# Shaping a minibinder for a putative bacterial endonuclease

The target is a bacterial protein containing a putative restriction endonuclease domain, and the sequence here may cover only one domain of it.

Target sequence: MADAIEIDNTEEKRKFTYADYLKWEGPERYQLIKGEAYMMASPSVEHQAILRELTIHFGSWLRGKPCQVFSAPLDVRLFPKKDNSDDTVVQPDLLVVCDKSKLAKNSINGAPELVVEILSPSNTHKELFLKFQYYLEAGVKEYWIINPESKHVLVHLFEDGHITSALYKENAAISVSVLPGLVINLGEIW

The binding site spans a helix running through His125, Phe129 and Leu136, strands that carry Leu154 and Leu167, and the neighbouring loops. The binder is an 87-residue miniprotein that meets this surface with its first two helices.

Starting binder: MNRIEKELKQALKQYVEFFDLDEDSEDVEEVKEYIRDVVELRLKQALRRLERNFDIDEDDRDALLSFVDELVDKMEEEFKEIVKERN

Modelled complex:
């Protein structure tokens, strides 16, 4: 039985580009994922505390080294095009860029080497699986998903289309694969 | 292909634990969709490499696409088994 709602072009055709995104004004923040806009929720105190501790650990270790850590808000154009017709713009909670050619004035152009996403209650499984797909496609090498509720961290390593995944619990130590020698002790970020 | 399958199985087990997924219809359908998209992405990358170096006829292309369907079905069954074992 065909569903007429699925055919409604007015609901289906809010396809945006980075060029459109640049024109938006107001306090709301959005991500674009394959042309669809997703409004970002305000982070909780717990979310911000975890982000703070990660930023301290990554930032302290990276001082004087070629890679740089950044935290949201910061636009990342996963598939940048010169005419700004690209349709995927994300704002990861924390990211590491080692290739300085990706640093533009107002955005990161291309895949960071590392991306960290800290879950909020509003995140959906669909959103997270879509990000997994696009981070893999864009060439992200290491992708962390942090669940503050369970205090688990899921780490994906991407290498030439191969996926290696590991689940780390509340007090585990994580060796950061893209930053050899950096170890994050999870008991220090909660 | 066997390596891809092993990697997908491992990632799936960890996702089930991380998100506490179960067998409700929404979780099943979302997992199927994501597995299909990941498999198709990796196969598209492989096909582009093959097509640059070789002429790929329609039968070979159809066989690869049928393999995608087989992997998706297999991973759906693995998802159900993983959920049963957790509960």

Every verdict on binding comes from a prediction of the interface, so structures and outcomes alike are computed, not measured. Each mutant is built on, and compared with, the best design so far, called the current lead. Mutations are always in the binder.

## 1. Positions 3, 14 and 41

What happens with glutamine in place of Arg3, tyrosine in place of Gln14 and methionine in place of Leu41? Arg3 has no steady contact, Gln14 hydrogen-bonds to the backbone of target Ser165 and touches Ala166, and Leu41 rests on target Leu136.

Predicted binding is about the same, so the starting design remains the current lead. On the target, Gln3 grazes His162, Tyr14 covers Ser165 through Leu167 without the hydrogen bond, and Met41 reaches Leu136 and Glu137. Added packing may offset the lost bond.

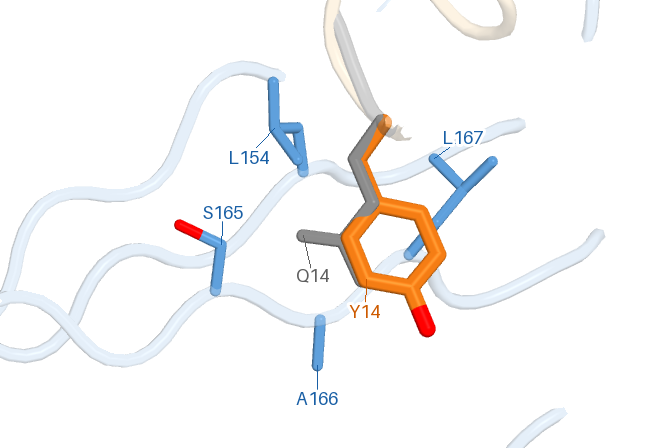
Tyrosine (orange) in place of Gln14 (gray), beside target Ser165, Ala166 and Leu167 (blue). In every panel, a dashed line is a polar contact in that particular model; the description keeps to bonds found in a majority of the models.

## 2. Positions 7, 17 and 41

How does the binder fare with tyrosine in place of Glu7, aspartate in place of Glu17 and histidine in place of Leu41? Glu7 has no stable partner, while Glu17 lies against target Leu167 and Leu41 against target Leu136.

This mutant is a poorer predicted binder and is dropped. It cannot be placed reliably on the target. Polar histidine may suit Leu136 badly, but any of the three mutations could be responsible.

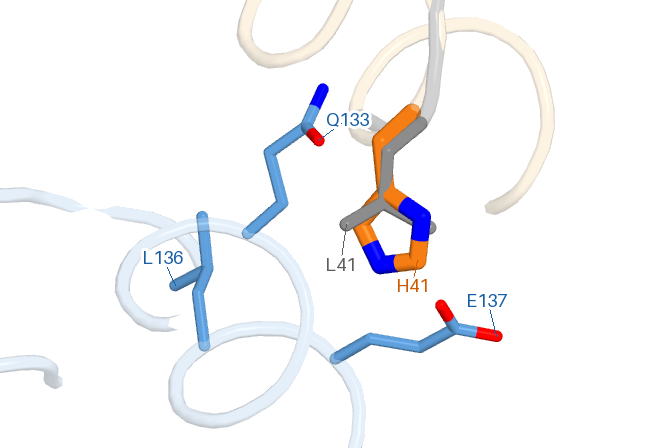
Histidine in place of Leu41, overlaid on the earlier pose near target Gln133, Leu136 and Glu137.

## 3. Position 19

What does proline do in place of Phe19, which sits in the first helix against target His125 and Leu128?

It makes a far poorer predicted binder, with no dependable pose. Proline removes the aromatic ring and lacks the backbone NH that a helix uses for hydrogen bonding, so both packing and helix shape probably suffer.

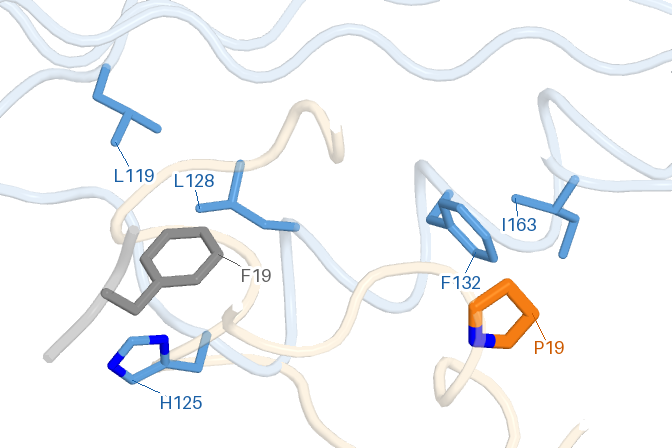
Proline in place of Phe19, overlaid on the earlier pose near target Leu119, His125 and Leu128.

## 4. Position 30

Does histidine in place of Glu30 matter? The glutamate, in the second helix, leans on target His125.

The mutant is much the same as a predicted binder, and the current lead stands. His30 touches the same residue, which suggests that this contact does not need a negative charge.

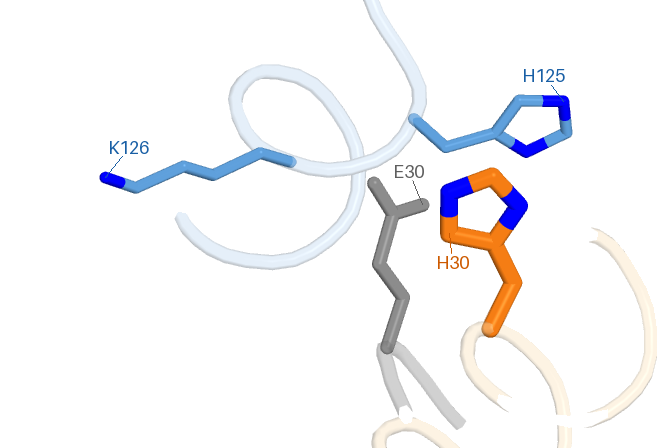
Histidine in place of Glu30, with target His125 and Lys126.

## 5. Position 14

What follows from serine in place of Gln14, the residue that bonds to the backbone of target Ser165 and touches Ala166?

Predicted binding hardly moves, and serine is not adopted. Ser14 keeps the hydrogen bond and rests on Ser165 itself. A small hydroxyl side chain can apparently do the glutamine's job.

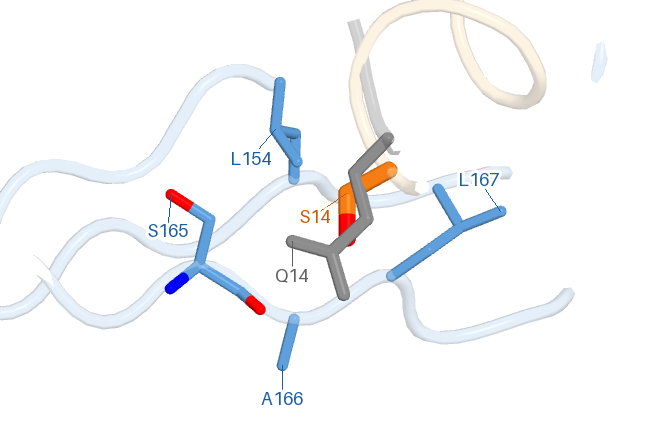
Serine in place of Gln14, beside target Ser165, Ala166 and Leu167.

## 6. Position 18

What about isoleucine in place of Phe18? This first-helix ring fills a largely hydrophobic pocket formed by target Leu119, Ile145, Asn147, His152, Val153, Leu154 and Leu167.

The result is a comparable predicted binder, so phenylalanine stays. Ile18 holds on to His152, Val153, Leu154 and Leu167, and its backbone hydrogen-bonds to Asn147. The binder's Phe19 takes over Leu119 and Ile145, which may compensate for the smaller side chain.

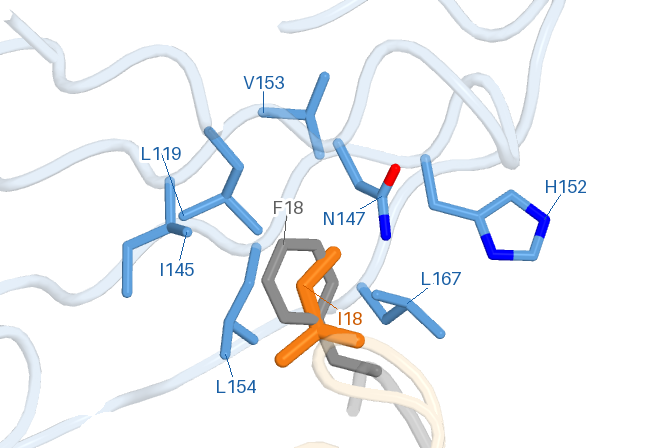
Isoleucine in place of Phe18, among target Leu119, Ile145, His152, Leu154 and Leu167.

## 7. Position 14

What does tyrosine in place of Gln14 do alone, where glutamine meets target Ser165 and Ala166?

The mutant is neither a better nor a poorer predicted binder, and the current lead is unchanged. As in the first mutant, the ring trades the hydrogen bond for packing along Ser165 to Leu167, and the binder's Tyr34 picks up target Phe132. The exchange seems roughly even.

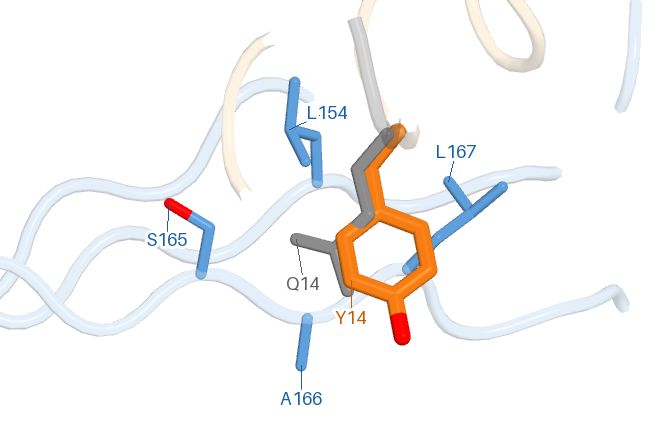
Tyrosine in place of Gln14, with target Leu154 and Ser165 through Leu167.

## 8. Position 18

How does arginine behave in place of Phe18, among target Leu119, Ile145, Leu154 and Leu167?

This is a far poorer predicted binder, and its position on the target becomes uncertain. The likely cause is the cost of burying a charge among hydrocarbon side chains that cannot replace the water around it.

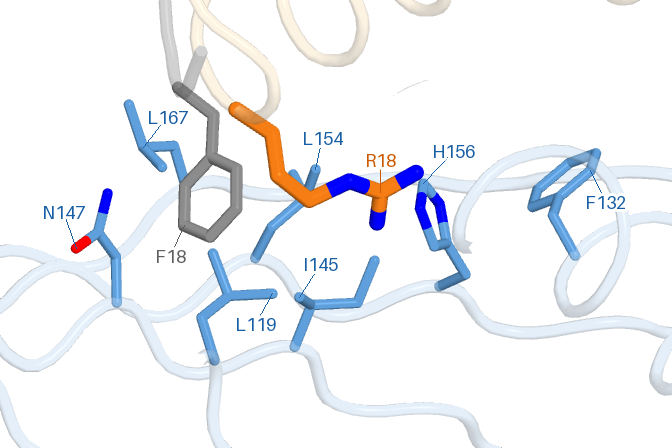
Arginine in place of Phe18, overlaid on the earlier pose among target Leu119, Ile145, Leu154 and Leu167.

## 9. Position 18

And what of uncharged asparagine in place of Phe18, in that same pocket?

Again the mutant is a much poorer predicted binder without a trustworthy pose. A small polar amide probably leaves the pocket underfilled and its own hydrogen-bonding groups unsatisfied. Beside the isoleucine result, this points to a need for nonpolar bulk.

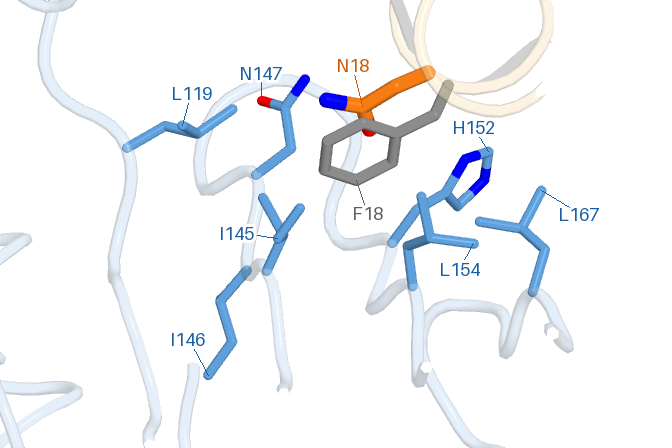
Asparagine in place of Phe18, with target Ile145, Asn147, Leu154 and Leu167.

## 10. Position 21

What comes of valine in place of Leu21, which lies in the loop between the first two helices and only brushes target His125?

The mutant is a far better predicted binder and becomes the current lead. Val21 has no steady target contact, though the binder's distant Arg49 now meets target His162. The contacts do not explain so large a gain; the loop may alter how the helices sit.

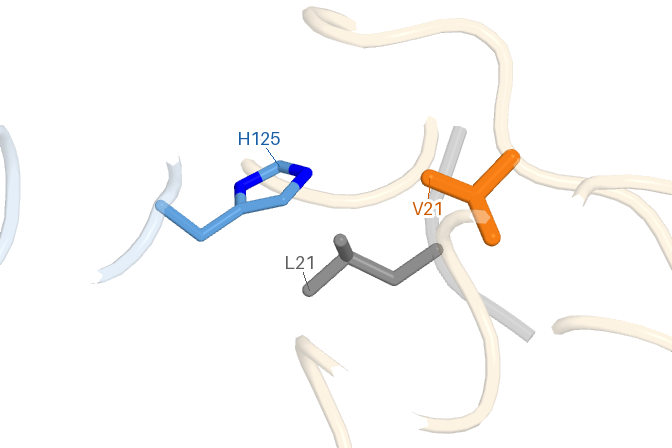
Valine in place of Leu21, near target His125.

## 11. Position 46

What is the effect of arginine in place of Ala46, a second-helix residue with no steady target contact?

It gives a poorer predicted binder and is discarded. Arg46 finds no partner either. The binder's Arg3 and Glu7 reach target His162, but Gln14 and Phe18 lose their hydrogen bonds to target Ser165 and Asn147, and Asp37 leaves target Phe129. The harm appears to be indirect.

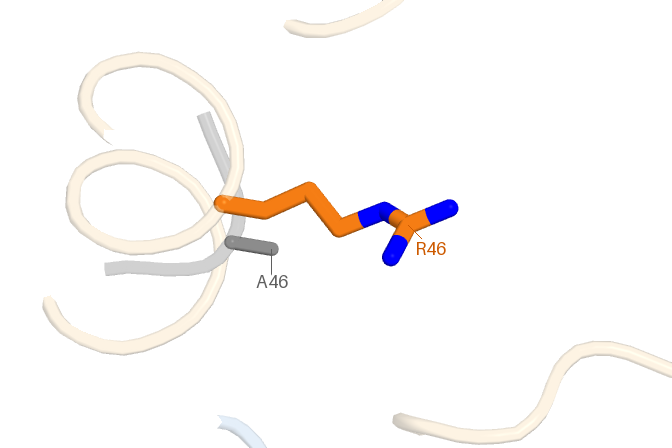
Arginine in place of Ala46, with the old binder overlaid on the new pose and no target residue close enough to draw.

## 12. Positions 18, 30 and 34

What happens with valine in place of Phe18, proline in place of Glu30 and phenylalanine in place of Tyr34? In the current lead, Phe18 fills its pocket, Glu30 bonds to the backbone of target His125 and Lys126, and Tyr34 lies on target Lys126 and Phe129.

The combination is a far poorer predicted binder and is set aside. The pose shifts, and Val18 touches only Asn147, Leu154 and Leu167. Pro30 loses the glutamate's hydrogen bonds, while Phe34 meets target Phe129 and Phe132. An underfilled pocket and a disturbed helix are both plausible causes.

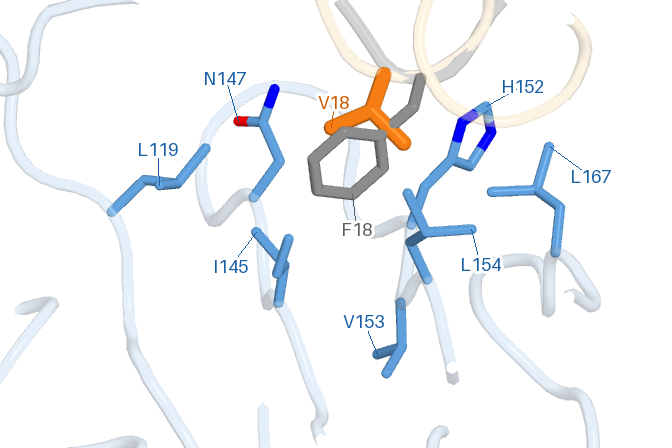
Valine in place of Phe18, with target Asn147, Leu154 and Leu167.

## 13. Positions 18, 34 and 42

How about leucine in place of Phe18, leucine in place of Tyr34 and valine in place of Arg42? Phe18 occupies the pocket, Tyr34 touches target Lys126 and Phe129, and Arg42 rests on target Ile163.

Together they make a better predicted binder, and all three pass into the current lead. Leu18 keeps much of the pocket and the backbone bond to Asn147, Leu34 adds target His125, and Val42 just grazes target Leu136 and Ile163. The binder's Arg3 and Glu7 also bond to target His162. Smaller nonpolar side chains may seat the helices better, though no single mutation can take the credit.

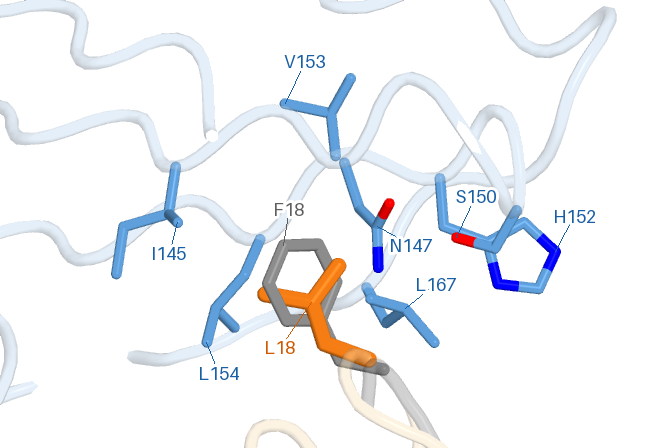
Leucine in place of Phe18, among target Ile145, Asn147, His152, Leu154 and Leu167.

## 14. Position 11

What does phenylalanine do in place of Ala11, a first-helix residue in only faint contact with target His156 and Ser165?

A better predicted binder results, and it takes over as the current lead. Phe11 packs against target Phe132 and His156, probably filling space that alanine left empty. Nearby, the binder's Gln10 gains a bond to the backbone of target Ser165, while Tyr15 leaves target Phe129 and Leu154.

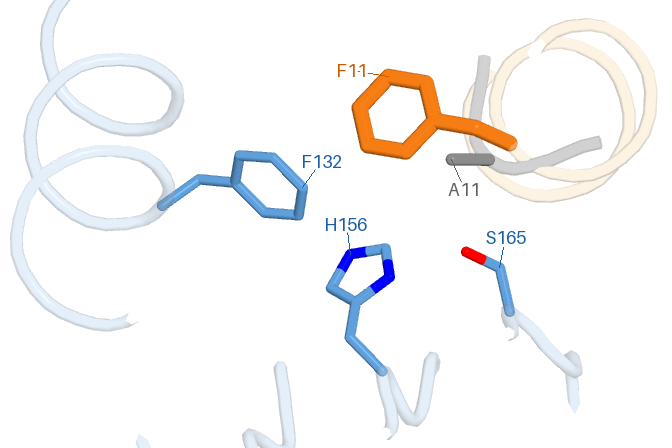
Phenylalanine in place of Ala11, with target Phe132, His156 and Ser165.

## 15. Positions 14, 28 and 49

What changes with leucine in place of Gln14, alanine in place of Val28 and lysine in place of Arg49? Gln14 now lies along target Leu154 and Ser165 to Leu167, bonding to the Leu167 backbone. Val28 has no steady contact, and Arg49 hydrogen-bonds to the target's Asp160 to His162 stretch.

The mutant is about level as a predicted binder and is not kept. Leu14 preserves the packing, Ala28 stays clear of the target, and Lys49 merely touches Asp160. The lost hydrogen bonds seem dispensable or offset, perhaps as the binder's Phe11 and Tyr15 settle on target Phe129.

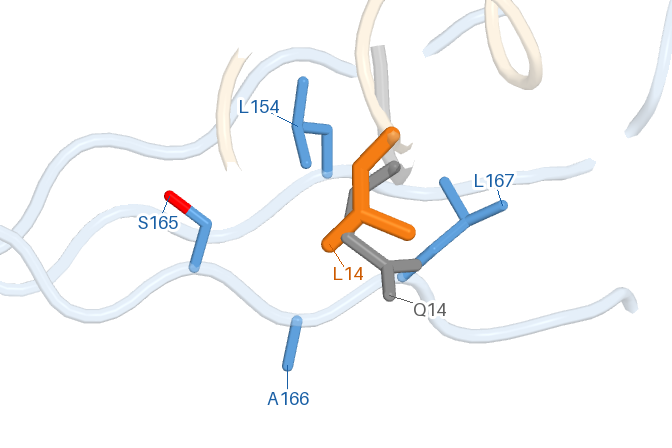
Leucine in place of Gln14, beside target Leu154, Ser165, Ala166 and Leu167.

## 16. Positions 14, 37 and 46

What about leucine in place of Gln14, asparagine in place of Asp37 and arginine in place of Ala46? Gln14 packs along the target strand and bonds to Leu167, Asp37 touches target Phe129, and Ala46 has no partner.

This one is a poorer predicted binder, so the current lead holds. Leu14 packs as before, Asn37 bonds to target Gln133, and Arg46 bonds to target Gly161 and His162. However, the binder's Glu17 loses its salt bridge to target Lys169, and Gln10 leaves target Ser165. The new bonds may not repay those losses, but the three effects cannot be separated.

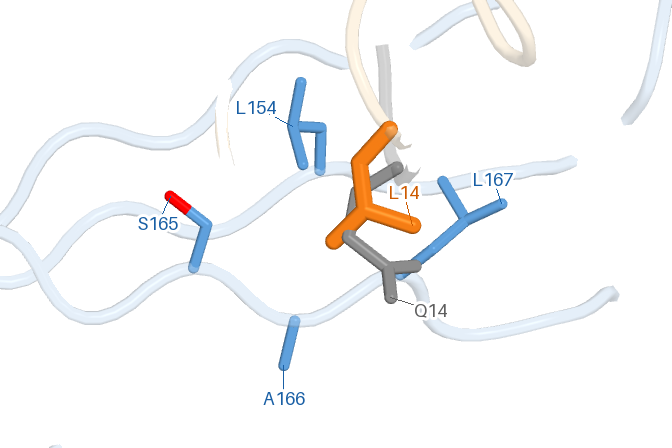
Leucine in place of Gln14, with target Leu154 and Ser165 through Leu167.

## 17. Position 34

How does phenylalanine compare in place of Leu34, which rests on target His125 and Phe129?

The ring makes a poorer predicted binder, and leucine stays. Phe34 keeps both contacts and adds target Lys126, so lost contacts are not the explanation. Leucine's shape may fit the target helix better than a flat ring does, consistent with the gain in the mutant that replaced Tyr34 with leucine.

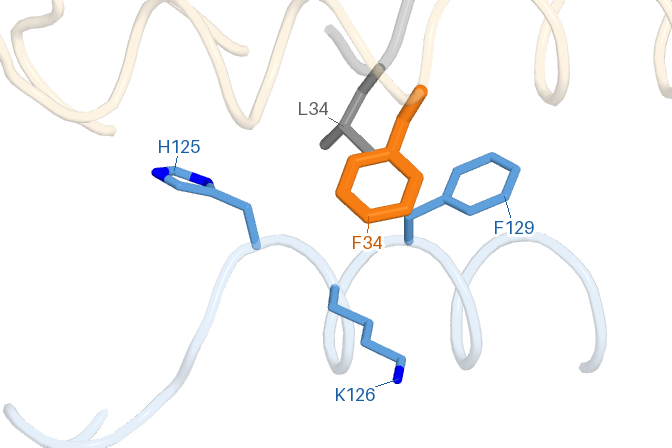
Phenylalanine in place of Leu34, with target His125, Lys126 and Phe129.

## 18. Positions 26, 45 and 46

What results from proline in place of Glu26, phenylalanine in place of Gln45 and arginine in place of Ala46? Neither Glu26, in the loop, nor Ala46 has a steady contact, while Gln45 touches target Leu136 and Gly161.

As a predicted binder the mutant roughly ties the current lead and does not replace it. Pro26 remains off the target, while Phe45 extends to target Phe158, His162 and Ile163. Arg46 bonds to His162 as the binder's Arg49 lets go of it, so some of the apparent gain may be only an exchange.

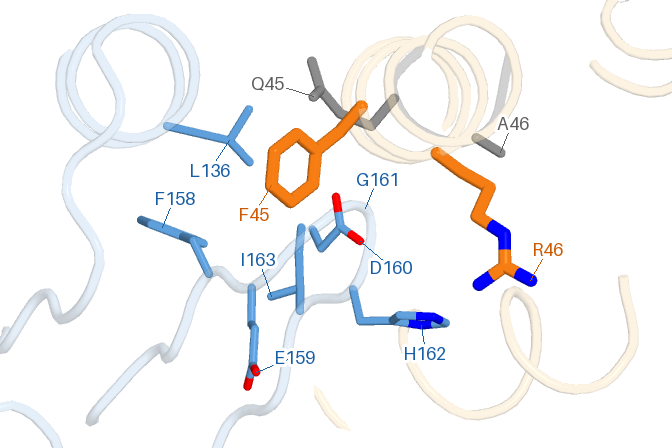
Phenylalanine in place of Gln45 and arginine in place of Ala46, with target Leu136, Phe158, Gly161, His162 and Ile163.

## The final design

Mutant 14 is the best overall. It carries Phe11, Leu18, Val21, Leu34 and Val42, and is a far better predicted binder than the start, with a confidently modelled interface.

Final binder: MNRIEKELKQFLKQYVELFDVDEDSEDVEEVKELIRDVVELVLKQALRRLERNFDIDEDDRDALLSFVDELVDKMEEEFKEIVKERN

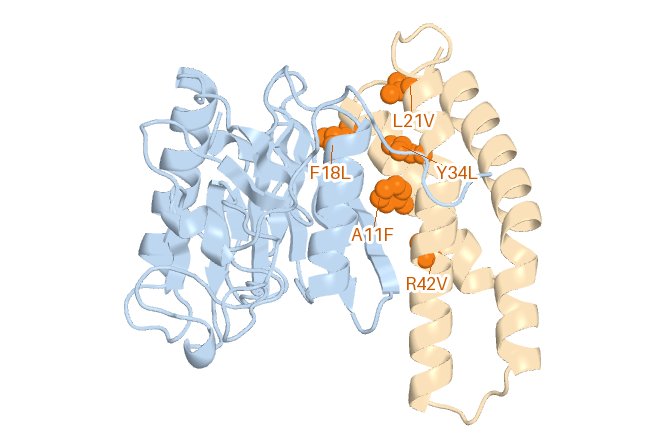
The final complex, with the target pale blue, the binder pale orange and the side chains that differ from the start as orange spheres.

## What this target wants

The predictions favor a nonpolar centre. Binder position 18 needs a sizeable hydrophobic side chain for the pocket around target Leu154 and Leu167: phenylalanine, isoleucine and leucine all serve. Phe11 covers target Phe132 and His156, Phe19 meets target Leu119, His125 and Leu128, and Leu34, Val38 and Leu41 line up around target Phe129. Valine at loop position 21 brings the largest predicted gain, although it makes no steady contact.

Polar contacts frame this centre, with Arg3, Glu7 and Arg49 at target His162, Glu17 at target Lys169, and Arg52 at target Asp160. Position 14 is permissive, and extra hydrogen bonds do not guarantee better predicted binding.

The predictions argue against arginine or asparagine at 18, proline at 19 and phenylalanine at 34. Arginine at 46 never appears in an improved mutant, and valine at 18 and proline at 30 are suspect, though tested only in combination.